# Designing a minibinder for a glyoxalase-family protein

The target is Glyoxalase/Bleomycin resistance protein/Dihydroxybiphenyl dioxygenase.

Target sequence: MIESIDHIVITCKDINKTIDFYTKLGMKHTQFSQGRNALEFGNQKINLHIAGHEFEPKAQNPVPGSQDLCFVISIPIQQAQDKLSKHRIEIIEGPVQRTGAKGQINSVYVRDPDGNLVELSTYNG

Starting minibinder: GPEFLSDENVARVEISGKVYPLKGGAKMANAKFTLFFKDGEVDEYNYLGPFEADEAAKKTDQEMIDEAIEKYKSQ

Predicted complex (target, then binder):
């Protein structure tokens, strides 16, 4: 009965730093439902909670930095590396080959402001 | 930081604000900056200033909005 992920929730320590990070990577900050915040990309979104001020119902243990996420990117891996360098975002691993949901991917890894692991991946080089 | 505030391609900035409730009497002051570019493009930035319950209880919504604006501008 499950078809896809509609959204996930990330709990963050500093919501402004989180928004700044992901908007530099091409996500769009949007607001909804009287002061809730999201980061939109493709057909999905990330809803944001502030640590200690999570909306109910919430994850049992909403620990900032506990996420390990892979995003498919719309640009070649070298262009992603150039954009990361421009924004002073350190690549902690890669480019490397990995296995994605649909086959082989090339990936680079970065950390977001809470230390979440963020993999940026392309299926075509 | 607030680099768009000194961007020569920005013709005008409008600032507005709203306060939203958080858990336990805490509040979020949302400072919204609407950017009007010289080429006719419009964009927005939202700076989010949380106030814990004891601090929020001592302030009006406008005071919290003004503090969020000043905090962003001073970065």
């Amino acid at each position: 009965m499950i078809e896809s992920i509609d959204h996930i929730v990330i709990t963050c320590k500093d919501i402004n730093k989180t928004i700044d990070f992901y908007t530099k990577l091409g996500m769009k900050h949007t607001q909804f439902s009287q002061g809730r915040n999201a980061l939109e990309f493709g057909n999905q979104k990330i809803n944001l909670h502030i640590a200690g001020h999570e909306f109910e119902p919430k994850a049992q243990n909403p620990v900032p930095g506990s996420q390990d996420l892979c995003f498919v990117i719309s640009i070649p891996i070298q262009q992603a590396q150039d954009k990361l360098s421009k924004h002073r975002i350190e690549i902690i691993e890669g480019p490397v080959q990995r296995t994605g949901a649909k086959g082989q991917i090339n990936s680079v890894y970065v950390r977001d402001p809470d230390g979440n692991l963020v993999e940026l991946s392309t299926y075509n080089g | 930081g607030p680099e768009f505030l000194s961007d020569e391609n920005v013709a005008r900035v409008e600032i507005s604000g709203k306060v939203y409730p958080l858990k336990g009497g805490a509040k979020m002051a949302n400072a919204k900056f609407t950017l009007f570019f010289k080429d006719g493009e419009v964009d927005e930035y939202n700076y989010l200033g949380p106030f814990e319950a004891d601090e929020a209880a001592k302030k009006t919504d406008q005071e919290m909005i003004d503090e969020a604006i000043e905090k962003y501008k001073s970065q």

The structures here are computed, not measured, so read every effect on binding as a prediction.

## 1. K23R and Y47F

In the binder, loop residue Lys23 rests against target His53 and forms a salt bridge with Glu56, with the like-charged Lys58 nearby. Binder Tyr47, on strand 3, touches target Asn16.

Set against the running best, for now the starting design, this variant is predicted to be a roughly equivalent binder. Arg23 stays near His53 and Lys58, moves its salt bridge to Glu54 and hydrogen-bonds to the Gly52 backbone. Phe47 still touches Asn16. Both mutations largely preserve the original chemistry, which may explain the tie. Neither is kept.

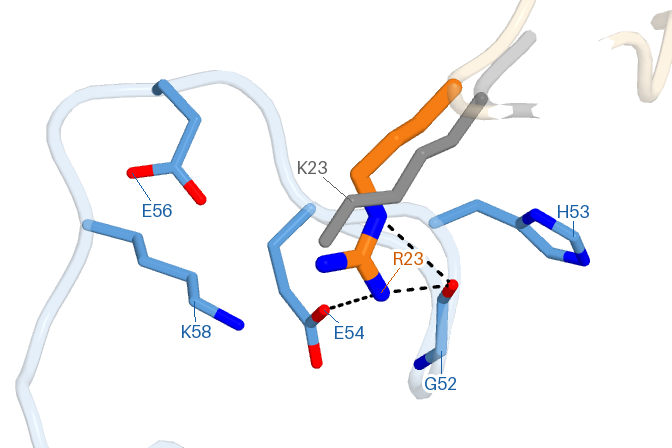
K23R, with the old side chain in gray, the new one in orange, and target Gly52, His53, Glu54, Glu56 and Lys58 in blue. These views use one predicted model apiece and draw its polar contacts as dashes; the discussion ignores those that don't recur across predictions.

## 2. Y20Q and L48T

Binder Tyr20, on strand 1, lies against the target loop at Gln34 and Gly35. Leu48, on strand 3, contacts Ile15 in a target helix and makes a backbone hydrogen bond to Asn16.

The variant is expected to be a worse binder than the running best. It cannot be placed reliably on the target, so its contacts are unknown. Threonine is shorter and more polar than leucine and may cover Ile15 poorly, but either mutation could be responsible.

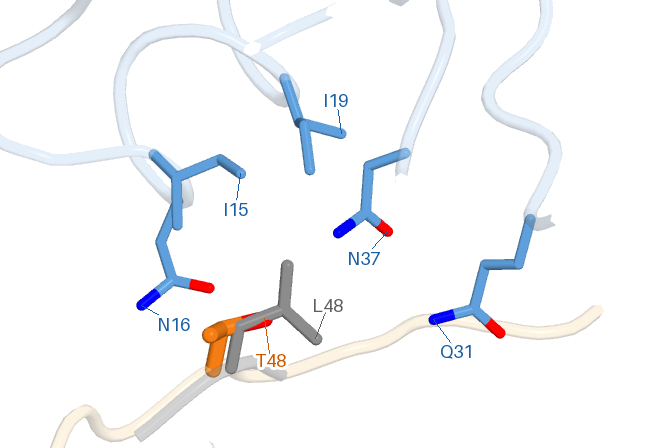
L48T near target Ile15, Asn16, Ile19, Gln31 and Asn37, with the variant superimposed on the earlier design's pose.

## 3. N30T and L48F

Binder Asn30, on strand 2, hydrogen-bonds to target Gln31, while Leu48 sits against Ile15.

When N30T and L48F are applied, contact with the target should weaken. No trustworthy bound arrangement emerges. Threonine might fall short of Gln31, or the larger ring might not fit in this background; the pair cannot tell us which.

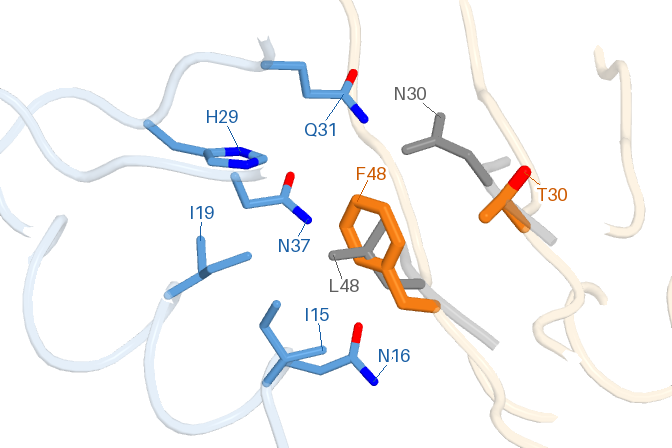
L48F and N30T with target Ile15, Asn16, Ile19, His29, Gln31 and Asn37.

## 4. L48A and E52G

This variant changes binder Leu48, the partner of target Ile15, together with loop residue Glu52, which hydrogen-bonds to target His53.

Against the running best, the pair likely loses on binding. The placement is again uncertain. Alanine offers little hydrophobic surface and glycine has no side chain to accept a hydrogen bond, so two separate holds may be lost. The starting design remains the running best.

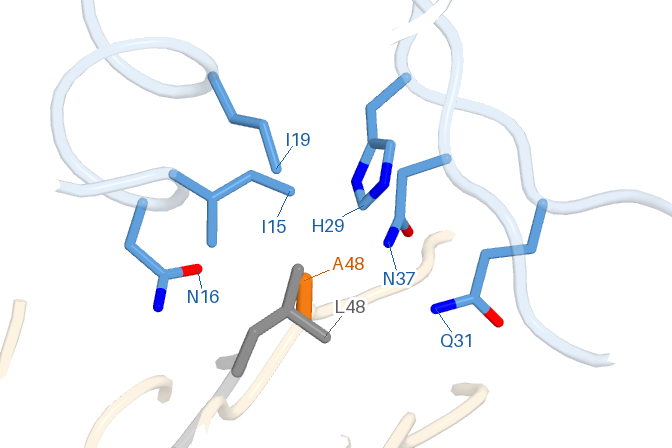
L48A with target Ile15, Asn16, Ile19, His29, Gln31 and Asn37.

## 5. P50I

Binder Pro50, on strand 3, has no consistent contact with the target.

The P50I variant is predicted to be a far stronger binder than the running best. The new isoleucine meets the target's own Ile50. Binder Met28 shifts from that residue to Gly35, and binder Lys23 gains a salt bridge with Glu54.

This mutation acts alone, so it earns the credit. It probably helps by burying hydrophobic surface, and a beta-branched residue also suits a strand better than proline does. P50I is carried forward.

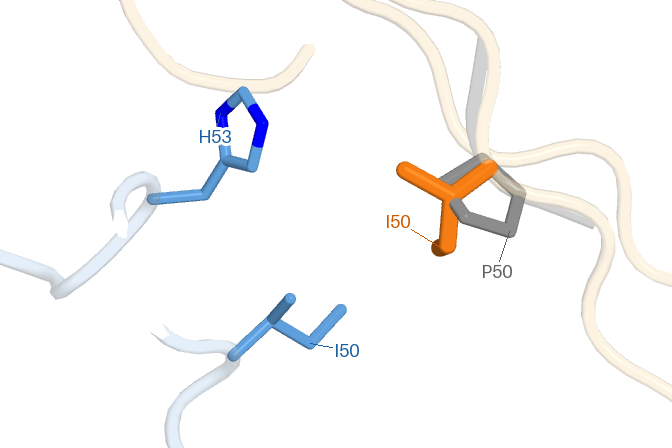
P50I beside target Ile50 and His53.

## 6. L22F and L48F

Binder Leu22, on strand 1, touches target His53. Leu48 still has its Ile15 contact and its backbone bond to Asn16.

This variant is modelled as a much better binder than the running best. Phe22 reaches target Phe55 as well as His53. Phe48 keeps the leucine's interactions and extends to Ile19, His29 and Asn37, bridging helix and strands. Binder Lys23 loses its salt bridges but also its proximity to Lys58.

The rings seem to fill space that the leucines left open, though their shares of the gain cannot be separated. Variant 3 also carried L48F, so its predicted loss may reflect N30T or the different background. Both phenylalanines join the running best.

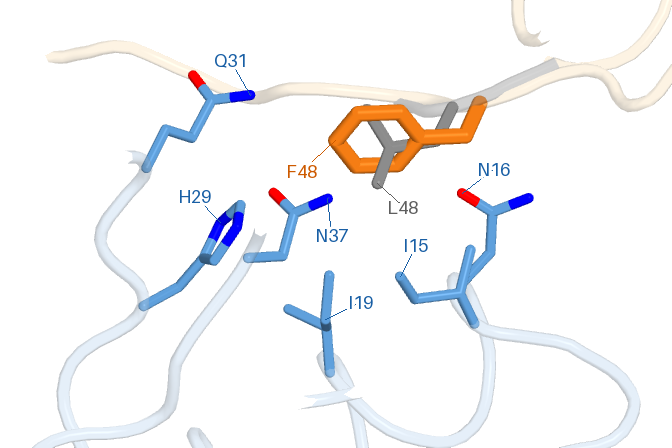
L48F among target Ile15, Asn16, Ile19, His29, Gln31 and Asn37.

## 7. Y20H and A26I

Binder Tyr20 covers target Gln34 and Gly35, and Ala26, on strand 2, only grazes His53.

With Y20H and A26I, contact with the target should weaken sharply. His20 keeps the loop contacts and adds a hydrogen bond to Gln31, while Ile26 presses against His53. Other new contacts appear, but binder Phe22 loses both His53 and Phe55, and binder Lys18 loses a hydrogen bond to Gln34. One plausible reading is that the bulkier residue at 26 crowds Phe22 out.

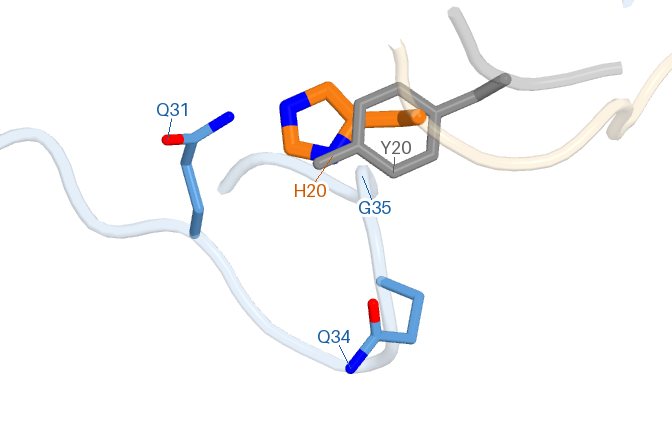
Y20H with target Gln31, Gln34 and Gly35.

## 8. N46Y and F48Y

Binder Asn46, on strand 3, brushes target Asn16, His29 and Gln31. Phe48 sits among Ile15, Ile19, His29 and Asn37.

Against the running best, this pair likely loses by a wide margin. Tyr46 leans on His29 and Gln31, and Tyr48 keeps the ring's contacts while hydrogen-bonding to Gln31 and Asn37. However, the bonds from binder Asn30 to Gln31 and from Lys18 to Gln34 disappear, as does the Phe22 contact with Phe55. Either tyrosine may be disturbing an existing fit, and new hydrogen bonds need not repay the cost of burying a hydroxyl.

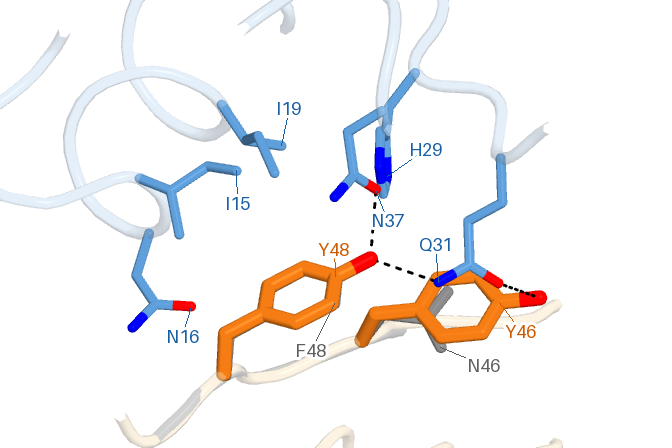
F48Y and N46Y with target Ile15, Asn16, Ile19, His29, Gln31 and Asn37.

## 9. Y20N

Here binder Tyr20, the partner of target Gln34 and Gly35, changes alone.

The Y20N variant is predicted to bind about as well as the running best. Asn20 touches only Gly35, and binder Met28 loses its contact there. The aromatic ring appears dispensable, which points suspicion toward L48T in variant 2 and A26I in variant 7, without proving either. Tyr20 stays.

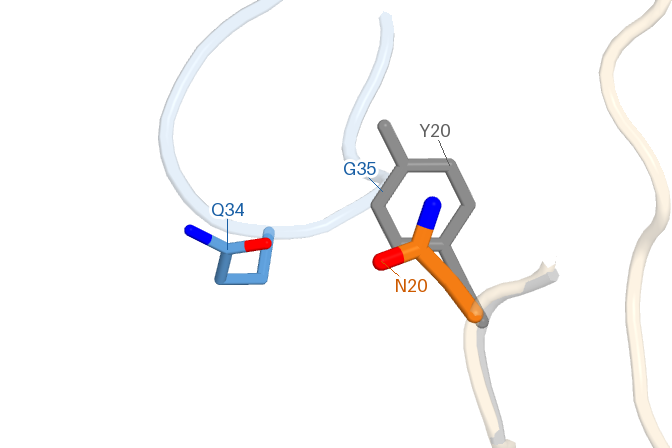
Y20N beside target Gln34 and Gly35.

## 10. F22G

Binder Phe22 rests against target His53 and Phe55.

The F22G variant is expected to be a worse binder than the running best. Gly22 makes no lasting contact. Binder Ile50 picks up His53, apparently without compensating, and Lys23 again approaches the target's positive Lys58. This single mutation suggests that the ring contributes, although glycine could also loosen the strand.

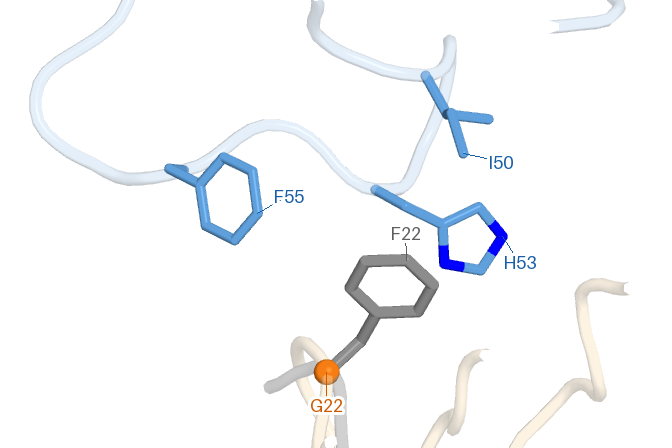
F22G with target Ile50, His53 and Phe55.

## 11. A26F and Y47I

Binder Ala26 is at the fringe of target His53, and Tyr47 lies against Asn16.

When these mutations are applied, contact with the target should weaken. Phe26 engages His53, as does binder Ile50, while Phe22 gives up His53 and picks up Gly35. Ile47 hardly reaches Asn16, and binder Glu3 comes near the like-charged target Asp20. As in variant 7, bulk at 26 seems to displace Phe22, but losing the ring at 47 may matter too.

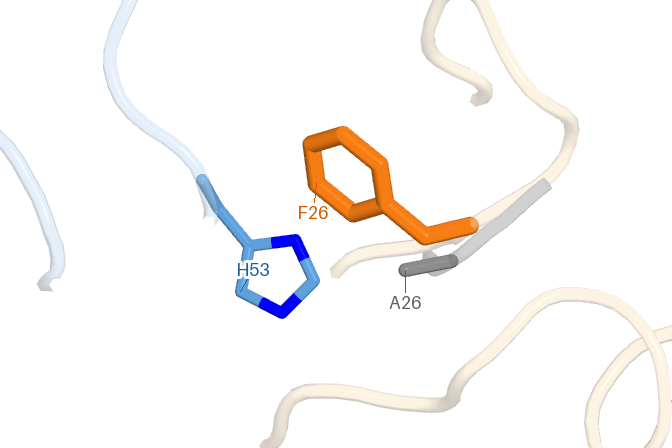
A26F beside target His53.

## 12. F22H and N46W

Binder Phe22 contacts target His53 and Phe55, whereas Asn46 sits lightly by Asn16, His29 and Gln31.

Against the running best, the variant likely loses heavily on binding. Its position on the target is too uncertain to read contacts from. Histidine is a more polar partner for Phe55, and tryptophan may overcrowd position 46, as tyrosine may have done in variant 8.

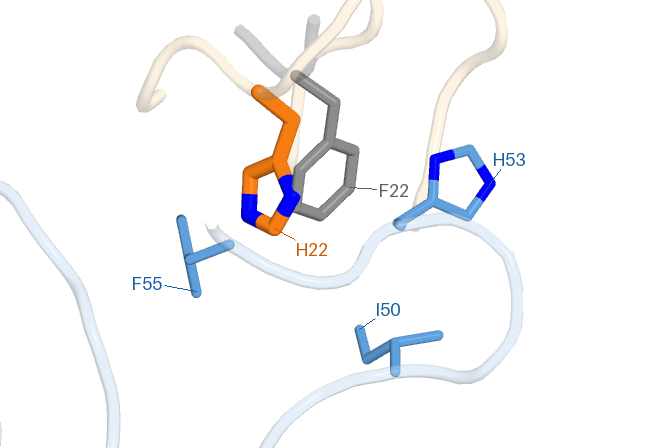
F22H with target Ile50, His53 and Phe55.

## 13. M28F

Binder Met28, on strand 2, touches target Gly35.

Set against the running best, M28F is predicted to give a weaker binder. Phe28 contacts target Ile15 and Ile50 instead, and binder Phe48 gains contact with Asn16. These contacts look favorable and do not explain the loss. Perhaps flexible methionine fits this space more comfortably than a rigid ring.

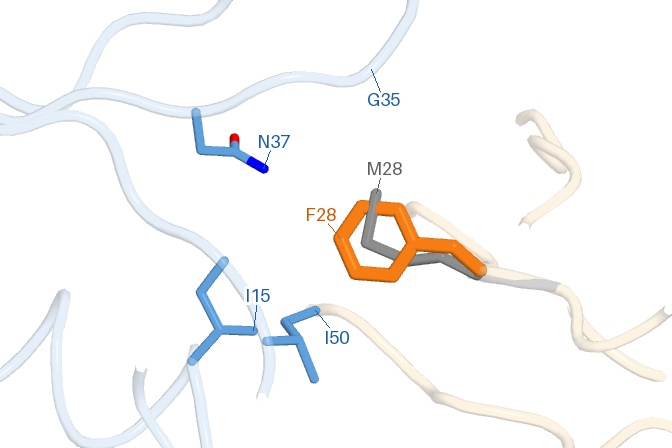
M28F among target Ile15, Gly35, Asn37 and Ile50.

## 14. S6K and Y45K

Neither binder Ser6, in a loop, nor Tyr45, on strand 3, is in regular contact with the target.

The variant is modelled as a better binder than the running best. Neither lysine makes a stable contact, so direct interactions cannot account for the gain. Added positive charge might help at longer range or affect the binder's own fold, but that is speculation. Both mutations are carried forward.

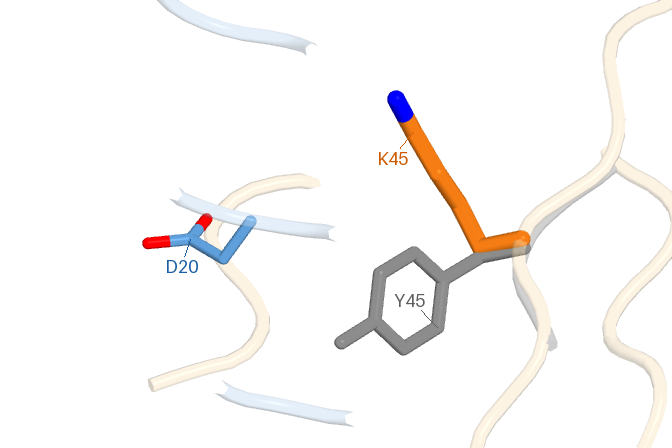
Y45K and target Asp20.

## 15. E44L and F48V

Binder Glu44, on strand 3, just reaches target Gln31. Phe48 spans Ile15, Ile19, His29 and Asn37.

With E44L and F48V, contact with the target should weaken greatly. Leu44 stays clear of the target, and Val48 retains only Ile15 and the backbone bond to Asn16. Binder Asn30 gains packing against Gln31, while Lys18 loses its bond to Gln34. The space vacated by the ring is the likelier cause, consistent with the threonine and alanine variants, although position 48 never changes alone.

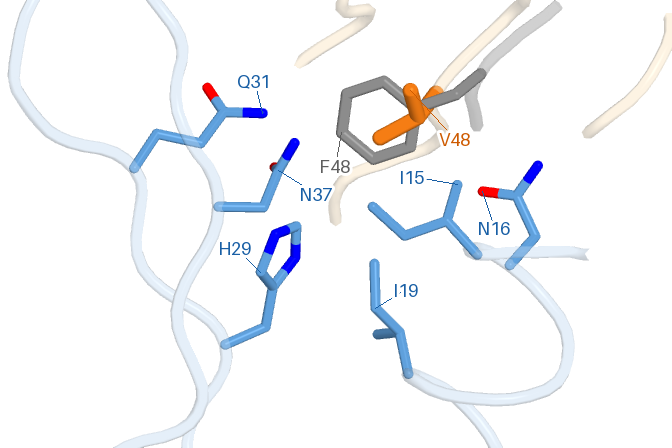
F48V with target Ile15, Asn16, Ile19, His29, Gln31 and Asn37.

## 16. F22H and A26D

Binder Phe22 and Ala26 both border target His53, and Phe22 also reaches Phe55.

Against the running best, this pair likely loses badly on binding. No dependable bound structure results. Both mutations add polarity where nonpolar side chains sat, and aspartate may pay to shed water or be repelled by the loop's glutamates. F22H now appears in two large predicted losses, each time with a partner mutation.

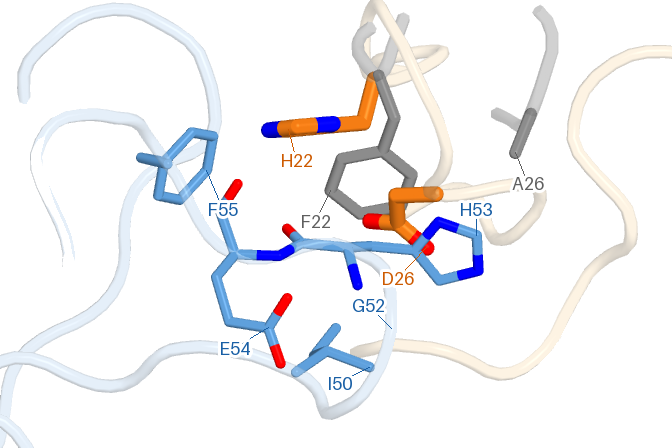
F22H and A26D near target Ile50, Gly52, His53, Glu54 and Phe55, with the variant superimposed on the earlier design's pose.

## What the target wants from a binder

The best design overall is variant 14, carrying S6K, L22F, Y45K, L48F and P50I. It is predicted to bind far better than the starting design, with a confidently modelled interface.

Final sequence: GPEFLKDENVARVEISGKVYPFKGGAKMANAKFTLFFKDGEVDEKNYFGIFEADEAAKKTDQEMIDEAIEKYKSQ

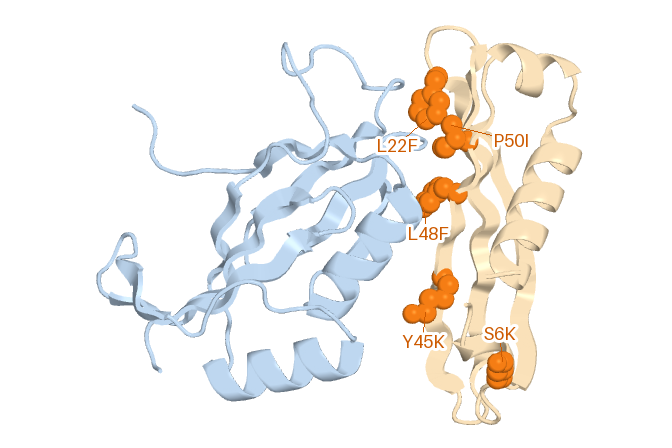
The final complex, with the target in pale blue, the binder in pale orange and side chains that differ from the start as orange spheres.

The predictions favor hydrophobic side chains at three binder positions. Phe48 fits among target Ile15, Ile19, His29 and Asn37, with its backbone bonded to Asn16. Isoleucine at 50 meets target Ile50, and Phe22 covers His53 and Phe55. Single mutations support the choices at 50 and 22, while the case for 48 rests on pairs.

Around these, the favored design keeps hydrogen bonds from binder Lys18 to target Gln34, Asn30 to Gln31 and Glu52 to His53. It also keeps flexible Met28 by Gly35 and a ring at 47 by Asn16. Position 20 tolerates asparagine, and the lysines at 6 and 45 are favored together for unclear reasons.

The predictions discourage glycine at 22 and phenylalanine at 28. On evidence from paired mutations, they also discourage small residues or tyrosine at 48, histidine at 22, bulk or negative charge at 26, and large aromatics at 46. Extra contacts are a poor bargain in these models when they displace good ones already in place.